# Mutating a nanobody against an SMI1 / KNR4 family protein

The target was an SMI1 / KNR4 family protein from Eubacteriales.

Target sequence: MNESILEILKKMDKETPATKIMIEKVEKEWNISLPCEYKQLILFSNGIEGPIGKANYLSIWPINELIELNQEYAVDEFLPGIKYFGSDGGDMAYGFEFDHDRTTIIEIPFDSINKEEVKKYGESFFEFLIENNK

Starting nanobody, numbered sequentially along the chain: QVQLVESGGGLVQAGGSLRLSCAASGYTFSINAMGWYRQAPGKERELVAGIGRSRFDKYYADSVKGRFTISRDNAKNTVYLQMNSLKPEDTAVYYCAATEDLLWRNPYWGQGTQVTVSS

Predicted structure:
Amino acid sequence: MNESILEILKKMDKETPATKIMIEKVEKEWNISLPCEYKQLILFSNGIEGPIGKANYLSIWPINELIELNQEYAVDEFLPGIKYFGSDGGDMAYGFEFDHDRTTIIEIPFDSINKEEVKKYGESFFEFLIENNK
Amino acid sequence: QVQLVESGGGLVQAGGSLRLSCAASGYTFSINAMGWYRQAPGKERELVAGIGRSRFDKYYADSVKGRFTISRDNAKNTVYLQMNSLKPEDTAVYYCAATEDLLWRNPYWGQGTQVTVSS
Repeated sequence: MNESILEILKKMDKETPATKIMIEKVEKEWNISLPCEYKQLILFSNGIEGPIGKANYLSIWPINELIELNQEYAVDEFLPGIKYFGSDGGDMAYGFEFDHDRTTIIEIPFDSINKEEVKKYGESFFEFLIENNK
Repeated sequence: QVQLVESGGGLVQAGGSLRLSCAASGYTFSINAMGWYRQAPGKERELVAGIGRSRFDKYYADSVKGRFTISRDNAKNTVYLQMNSLKPEDTAVYYCAATEDLLWRNPYWGQGTQVTVSS
């Protein structure tokens, strides 16, 4: 990971790193490939949480809780092709939208029942972190 | 029935801290989230902080993000609200709440504890 990402993470609560096996379990269960930059973060810290930037909050969930949390929020039922990975610590979920070979970082209200309120951040997980740190 | 017992309210000067506690007992295995609402005089009750079964599944109102921290002790069925950098605007009755619904529909309520923040 580059130095600017590590500086962001210094301020946040960190966890024991995930293992590759834990990541592979999720990729196999969902039949998807997780973004490489996201996997780098999870292998550094299996989840992070805390204030970020000037007025934001970020929660990235542990990889071993993703499947159950997505089931609890009924993500597949309402939002096909989306998987949640965290939140803004408020009303907004953060997720991946899988579309063929592309994976987009998205934001959507937790109470949404369709994709009409999706806001796209782009394809770079590290750019998503940098944007939240502003 | 679910019983919610809160404690830790009081009077504190601006900039100070308080820690609220809430223990849940009774029929609790269907509870999917616990947290805190508050109600200031003449205002509607608002959700301040919530925490799901996973300690990573948290909610904070914008007005308290970065100042308040919610945590949960699953072994004790107890939720805590650490309130730092308190402001006069935080003055309210704080209600412990529990819900079966992660979107906080139809929560169960405690009796409330007064928090007063003086200038």

Every structure and outcome here was computed, not measured in an assay.

## 1. Positions 56, 57 and 102

With tryptophan in place of Phe56, serine in place of Asp57 and proline in place of Leu102, the binder's predicted affinity stayed about level, and the starting design remained the parent sequence. In CDR2, Trp56 covered more surface but lost a backbone hydrogen bond to target Ser59. Ser57 still hydrogen-bonded to target Tyr73, but neither it nor Pro102 in CDR3 rested against that ring. Gains and losses may have cancelled.

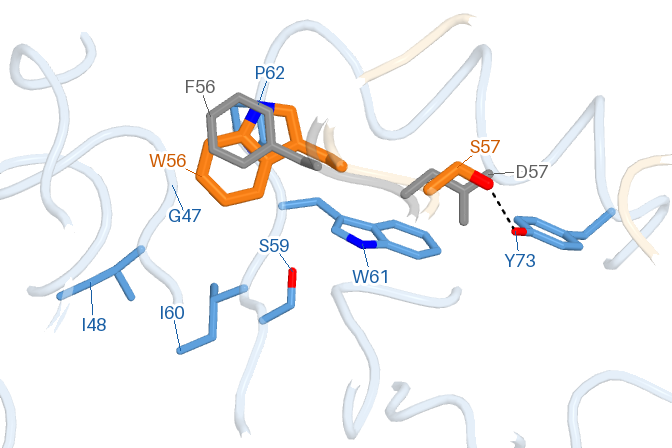
Tryptophan and serine in place of binder Phe56 and Asp57 near target Trp61 and Tyr73, with old side chains gray, new ones orange and target residues blue. The close-ups each come from a single predicted structure, whose polar contacts are dashed; the description keeps to bonds found in a majority of the models.

## 2. Positions 29, 59 and 103

Given aspartate in place of Phe29, histidine in place of Tyr59 and phenylalanine in place of Leu103, the binder was predicted to outperform the parent sequence, and replaced it. In CDR2, Tyr59 had only leaned on target Gly90, whereas His59 hydrogen-bonded to the target's Gly90 backbone and Tyr73 and touched its Phe110. In CDR3, position 103 shifted from target Phe110 and Asp111 to Tyr73, while CDR1 position 29 made no lasting contact either way. Binder Arg53 also gained a salt bridge to target Glu72. No single mutation could be credited from this candidate.

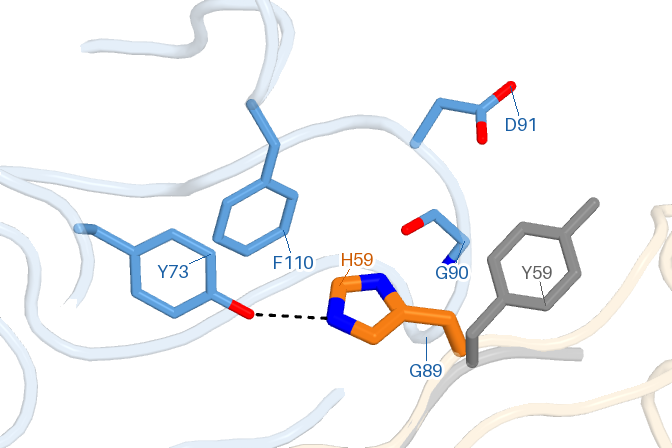
Histidine in place of binder Tyr59, near target Tyr73, Gly90 and Phe110.

## 3. Position 59

With threonine in place of His59, predicted recognition of the target was poorer. Threonine kept the hydrogen bond to the target's Gly90 backbone but lost its Tyr73 and Phe110. Histidine's ring probably suited this spot by offering both a flat face and polar nitrogens with longer reach.

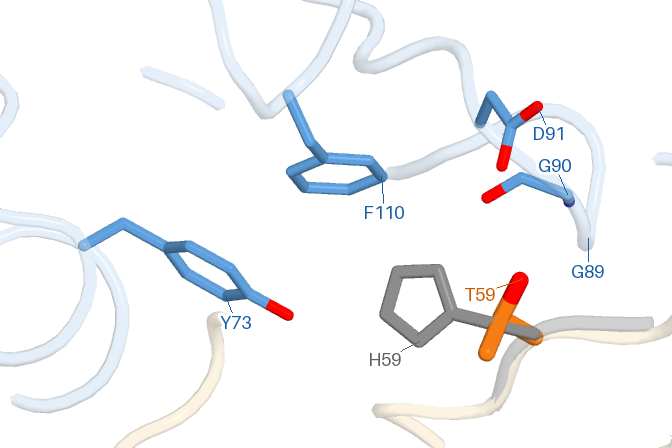
Threonine in place of binder His59, near target Tyr73, Gly90 and Phe110.

## 4. Position 54

Glycine in place of Ser54 hurt predicted binding badly. This CDR2 serine had hydrogen-bonded to Glu65 on a target helix, while glycine only grazed target Glu65 and Leu69. Losing the bond probably contributed, and glycine may also have loosened the loop.

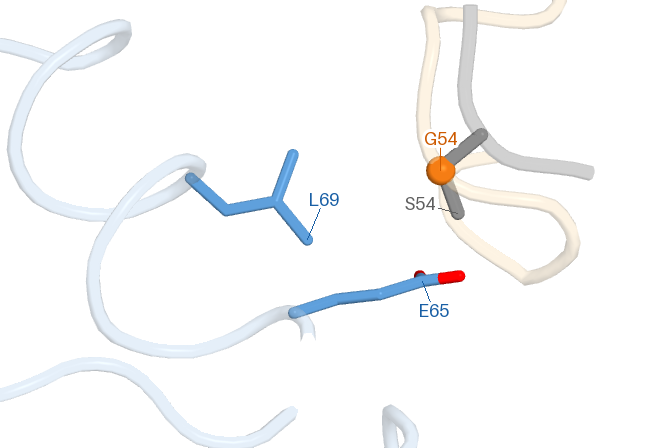
Glycine in place of binder Ser54, near target Glu65 and Leu69.

## 5. Position 103

Tyrosine in place of Phe103 was a predicted impairment. Phenylalanine had rested against target Tyr73, but tyrosine only skimmed it and target Phe110, suggesting that the added hydroxyl fitted this aromatic patch poorly. Binder Phe56 also lost its contacts with target Glu49 and Ser59.

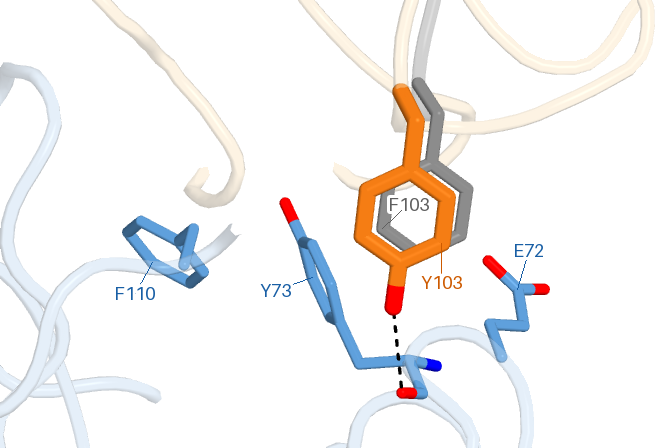
Tyrosine in place of binder Phe103, near target Tyr73 and Phe110.

## 6. Positions 53, 54 and 56

With serine in place of Arg53, lysine in place of Ser54 and methionine in place of Phe56, predicted affinity sank far below that of the parent sequence. The old residues had engaged target Glu72, Glu65 and the surface around Trp61. The complex could not be modelled reliably, so the new contacts were unknown.

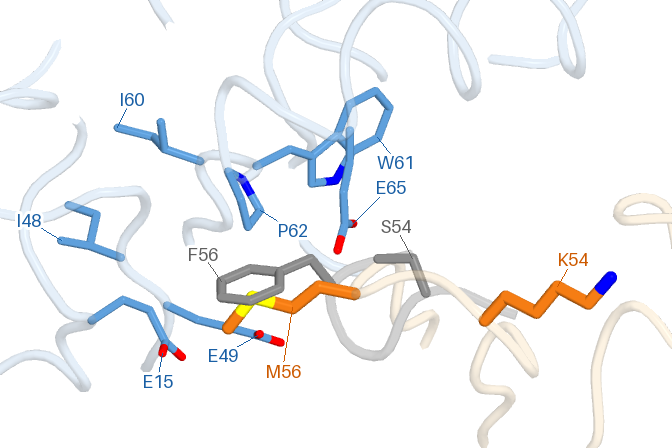
Methionine and lysine in place of binder Phe56 and Ser54, with target Trp61, Pro62 and Glu65.

## 7. Position 58

With histidine in place of Lys58, the binder was predicted to underperform the parent sequence by a wide margin. The CDR2 lysine's salt bridge to target Glu49 became a hydrogen bond, and binder Arg53 lost its bridge to target Glu72. Histidine is shorter and mostly uncharged, so it probably complemented the glutamate less well.

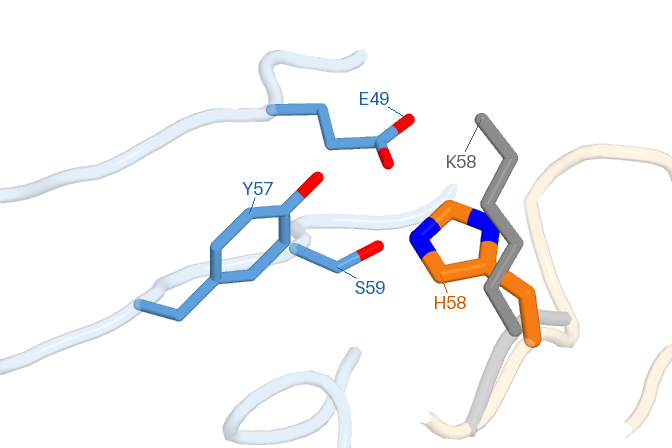
Histidine in place of binder Lys58, near target Glu49 and Tyr57.

## 8. Positions 56, 57 and 58

With histidine in place of Phe56, arginine in place of Asp57 and threonine in place of Lys58, modelled recognition was far poorer. Arg57 gained a salt bridge to target Glu72, but binder Arg53 lost its own, and Thr58 hardly reached target Glu49. His56 retained only target Pro62, and binder His59 let go of target Tyr73 and Phe110. Together these losses apparently outweighed the new charge pair.

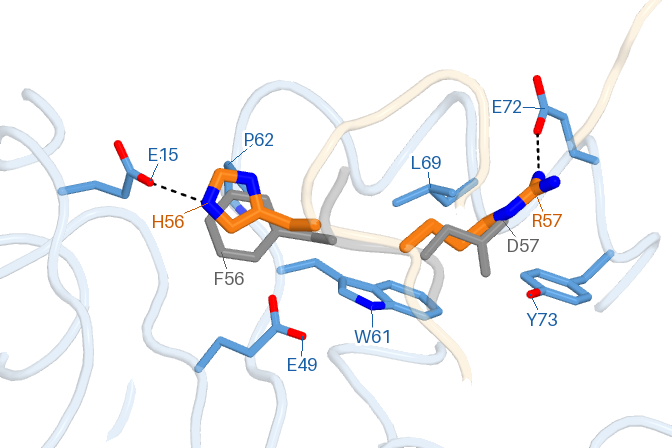
Histidine and arginine in place of binder Phe56 and Asp57, near target Pro62, Glu72 and Tyr73.

## 9. Positions 54, 56 and 102

Combining histidine in place of Ser54, glutamine in place of Phe56 and aspartate in place of Leu102 severely hurt predicted binding. No dependable binding geometry emerged to explain it. Making the hydrophobic side chains facing target Pro62 and Tyr73 polar may have been costly, as may disturbing the bond to target Glu65.

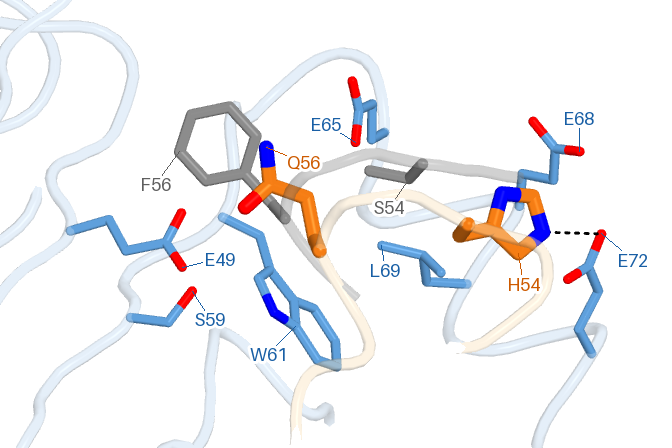
Glutamine and histidine in place of binder Phe56 and Ser54, with target Trp61 and Glu65.

## 10. Position 54

Asparagine in place of Ser54 was a predicted improvement and joined the parent sequence. Its amide kept the hydrogen bond to target Glu65, and the longer side chain also reached target Leu69. Binder Lys65, in the framework, settled against target Tyr57 and Gly89, while binder Phe56 traded target Glu15 for Glu65. These gains seemingly outweighed the loss of salt bridges from binder Arg53 and Arg55 to target Glu72 and Glu15.

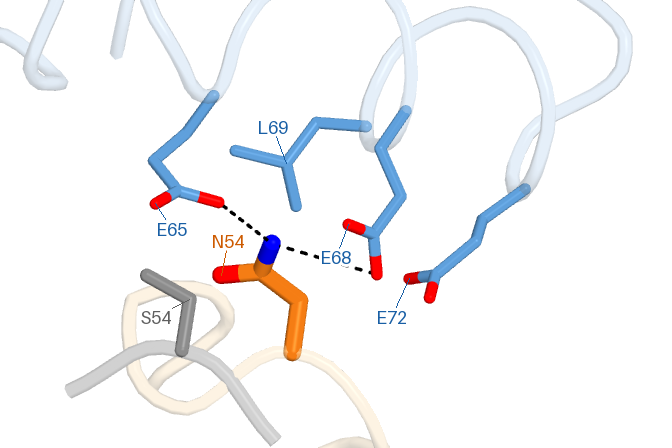
Asparagine in place of binder Ser54, near target Glu65 and Leu69.

## 11. Position 54

With threonine in place of Asn54, predicted affinity fell steeply. Threonine still hydrogen-bonded to target Glu65 but lay against that residue instead of target Leu69. The bond alone was evidently not enough. Since serine had been workable, threonine's branching near the backbone may have been the problem.

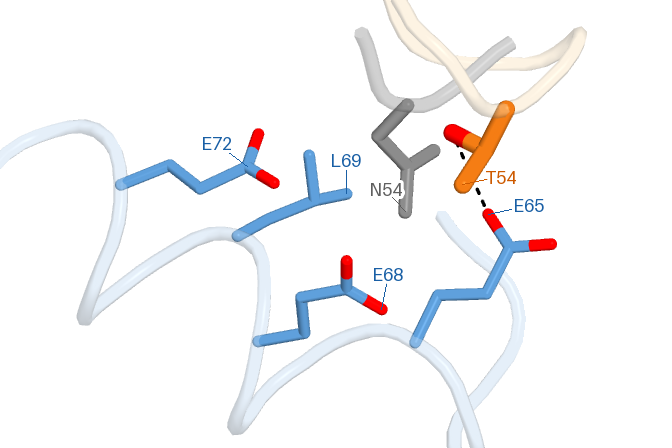
Threonine in place of binder Asn54, near target Glu65 and Leu69.

## 12. Position 55

With lysine in place of Arg55, the binder roughly matched the parent sequence in predicted binding, and arginine stayed. Neither CDR2 side chain held a steady target contact in this background, so swapping one positive residue for another probably changed little.

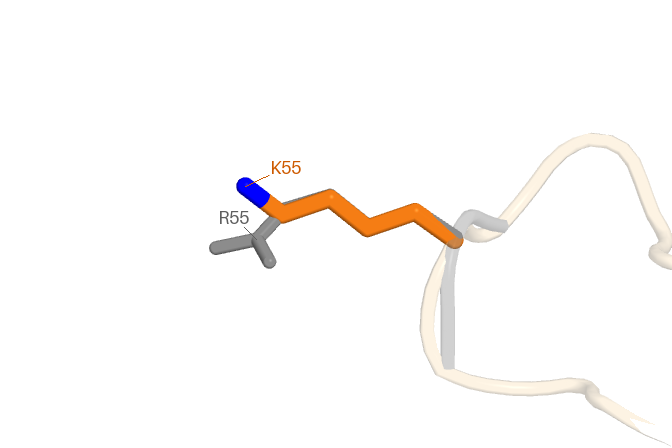
Lysine in place of binder Arg55, with no target residue close enough to draw.

## 13. Position 57

With proline in place of Asp57, predicted recognition was intact but no better, so aspartate stayed. Proline gave up the hydrogen bond to target Tyr73 and nestled against that ring and target Trp61. It also removed a negative charge beside target Glu72, while binder Phe56 lost its backbone bond to target Trp61. The trade appeared to be even.

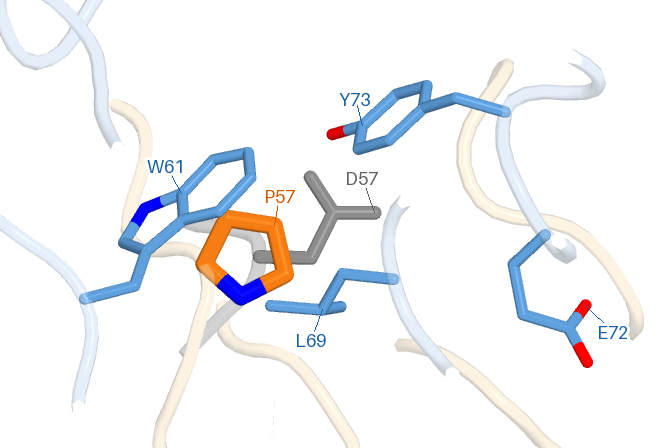
Proline in place of binder Asp57, near target Trp61, Glu72 and Tyr73.

## 14. Positions 54, 56 and 59

Arginine in place of Asn54, leucine in place of Phe56 and glutamine in place of His59 together hurt predicted binding greatly. The old residues had held target Glu65, Pro62 and Tyr73, among others. This candidate could not be placed reliably on the target, leaving the cause unresolved.

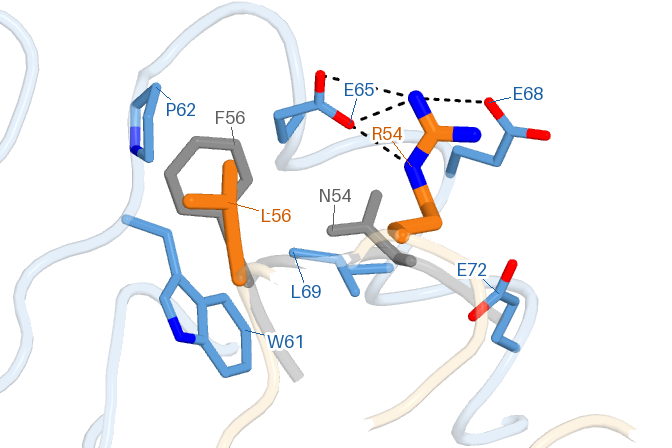
Arginine and leucine in place of binder Asn54 and Phe56, with target Trp61, Pro62 and Glu65.

## 15. Position 54

Arginine in place of Asn54, on its own, was a large predicted impairment. Arginine lay along the target helix and formed a salt bridge with its Glu68, but lost the hydrogen bond to its Glu65. Binder Phe103 also left target Asp111. Even on this acidic surface, a compact fit seemed to matter more than opposite charge.

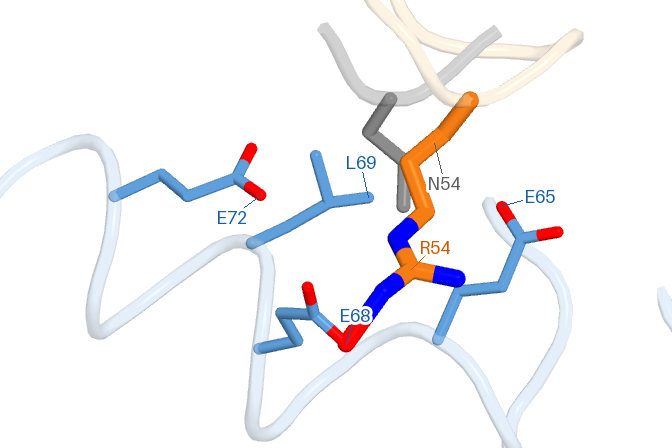
Arginine in place of binder Asn54, near target Glu65, Glu68 and Leu69.

## 16. Positions 56, 57 and 59

With isoleucine in place of Phe56, tryptophan in place of Asp57 and valine in place of His59, predicted affinity dropped sharply. The modelled complex was too uncertain to read. Valine cannot reproduce histidine's side-chain hydrogen bonds to target Tyr73 and Gly90, but any of the mutations could have contributed.

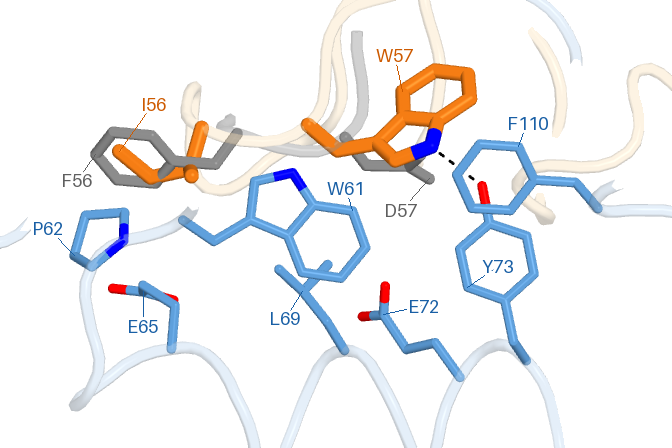
Isoleucine and tryptophan in place of binder Phe56 and Asp57, with target Trp61, Pro62 and Tyr73.

## 17. Position 104

With phenylalanine in place of Trp104, the binder was predicted to outperform the parent sequence, and the mutation was kept. Neither CDR3 residue touched the target consistently, although binder Tyr60 regained contact with target Tyr57. The contacts did not clearly explain the gain, which may have been indirect.

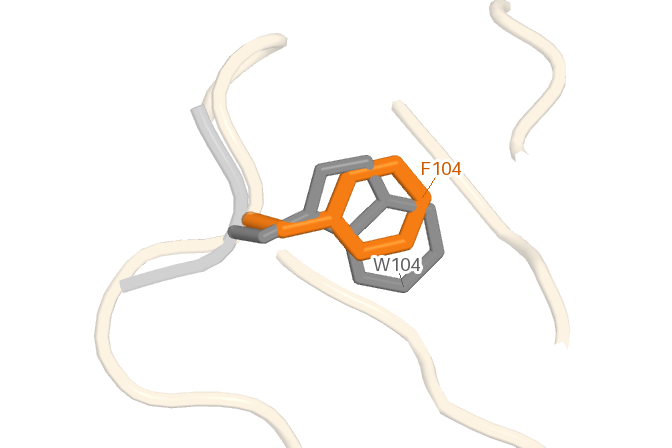
Phenylalanine in place of binder Trp104, with no target residue close enough to draw.

## 18. Position 56

Tyrosine in place of Phe56 was about neutral for predicted binding and was not kept. Both residues lay against target Pro62 and Glu65 and made a backbone hydrogen bond with target Trp61, so the hydroxyl apparently fitted without adding anything.

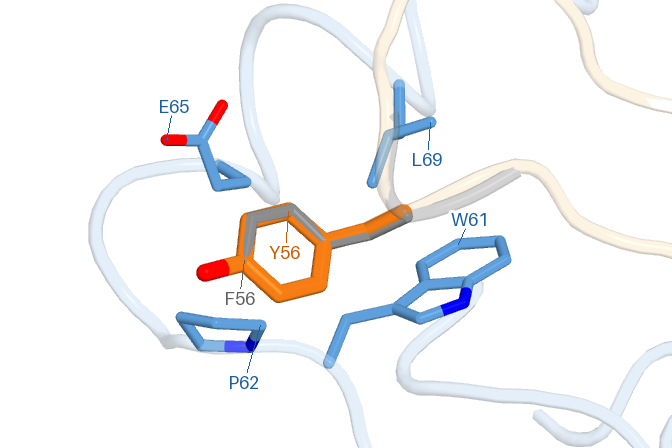
Tyrosine in place of binder Phe56, near target Trp61, Pro62 and Glu65.

## The final design and what the predictions favored

Candidate 17 was the best overall, with far better predicted binding than the start. It carried aspartate in place of Phe29, asparagine in place of Ser54, histidine in place of Tyr59, and phenylalanine in place of both Leu103 and Trp104.

Final sequence: QVQLVESGGGLVQAGGSLRLSCAASGYTDSINAMGWYRQAPGKERELVAGIGRNRFDKHYADSVKGRFTISRDNAKNTVYLQMNSLKPEDTAVYYCAATEDLFFRNPYWGQGTQVTVSS

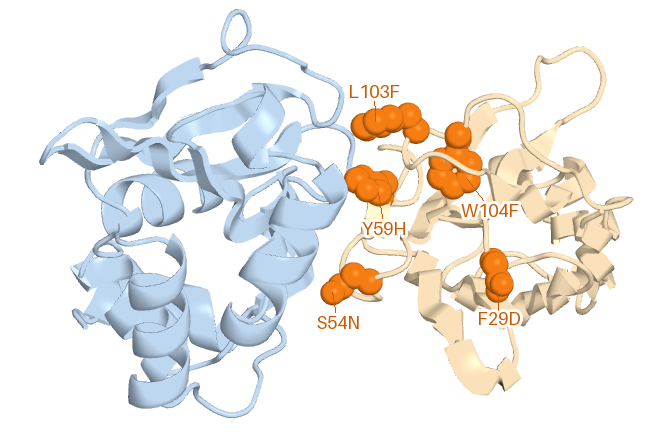
The final complex, with the target pale blue, the binder pale orange and side chains that differ from the start as orange spheres.

The predictions favored an interface carried by CDR2. That meant a compact hydrogen-bonding residue at 54, preferably asparagine, for target Glu65 and Leu69, and phenylalanine or tyrosine at 56 against target Pro62. It also meant lysine at 58 for target Glu49, and histidine at 59 for target Tyr73, Gly90 and Phe110.

In CDR3, Leu102 and Phe103 supplied hydrophobic contact around target Tyr73 and Phe110, and phenylalanine was preferred at 104 for unclear reasons. Framework Tyr60 and Lys65, never mutated, engaged target Tyr57, Asp88 and Gly89. Binder positions 55 and 57 tolerated some change.

The predictions argued against glycine, threonine or arginine at 54, histidine at 58, threonine at 59 and tyrosine at 103. They also disfavored every combination that replaced Phe56 along with residue 54, 58 or 59, and a new salt bridge did not rescue candidates that gave up the bond to target Glu65 or Glu49.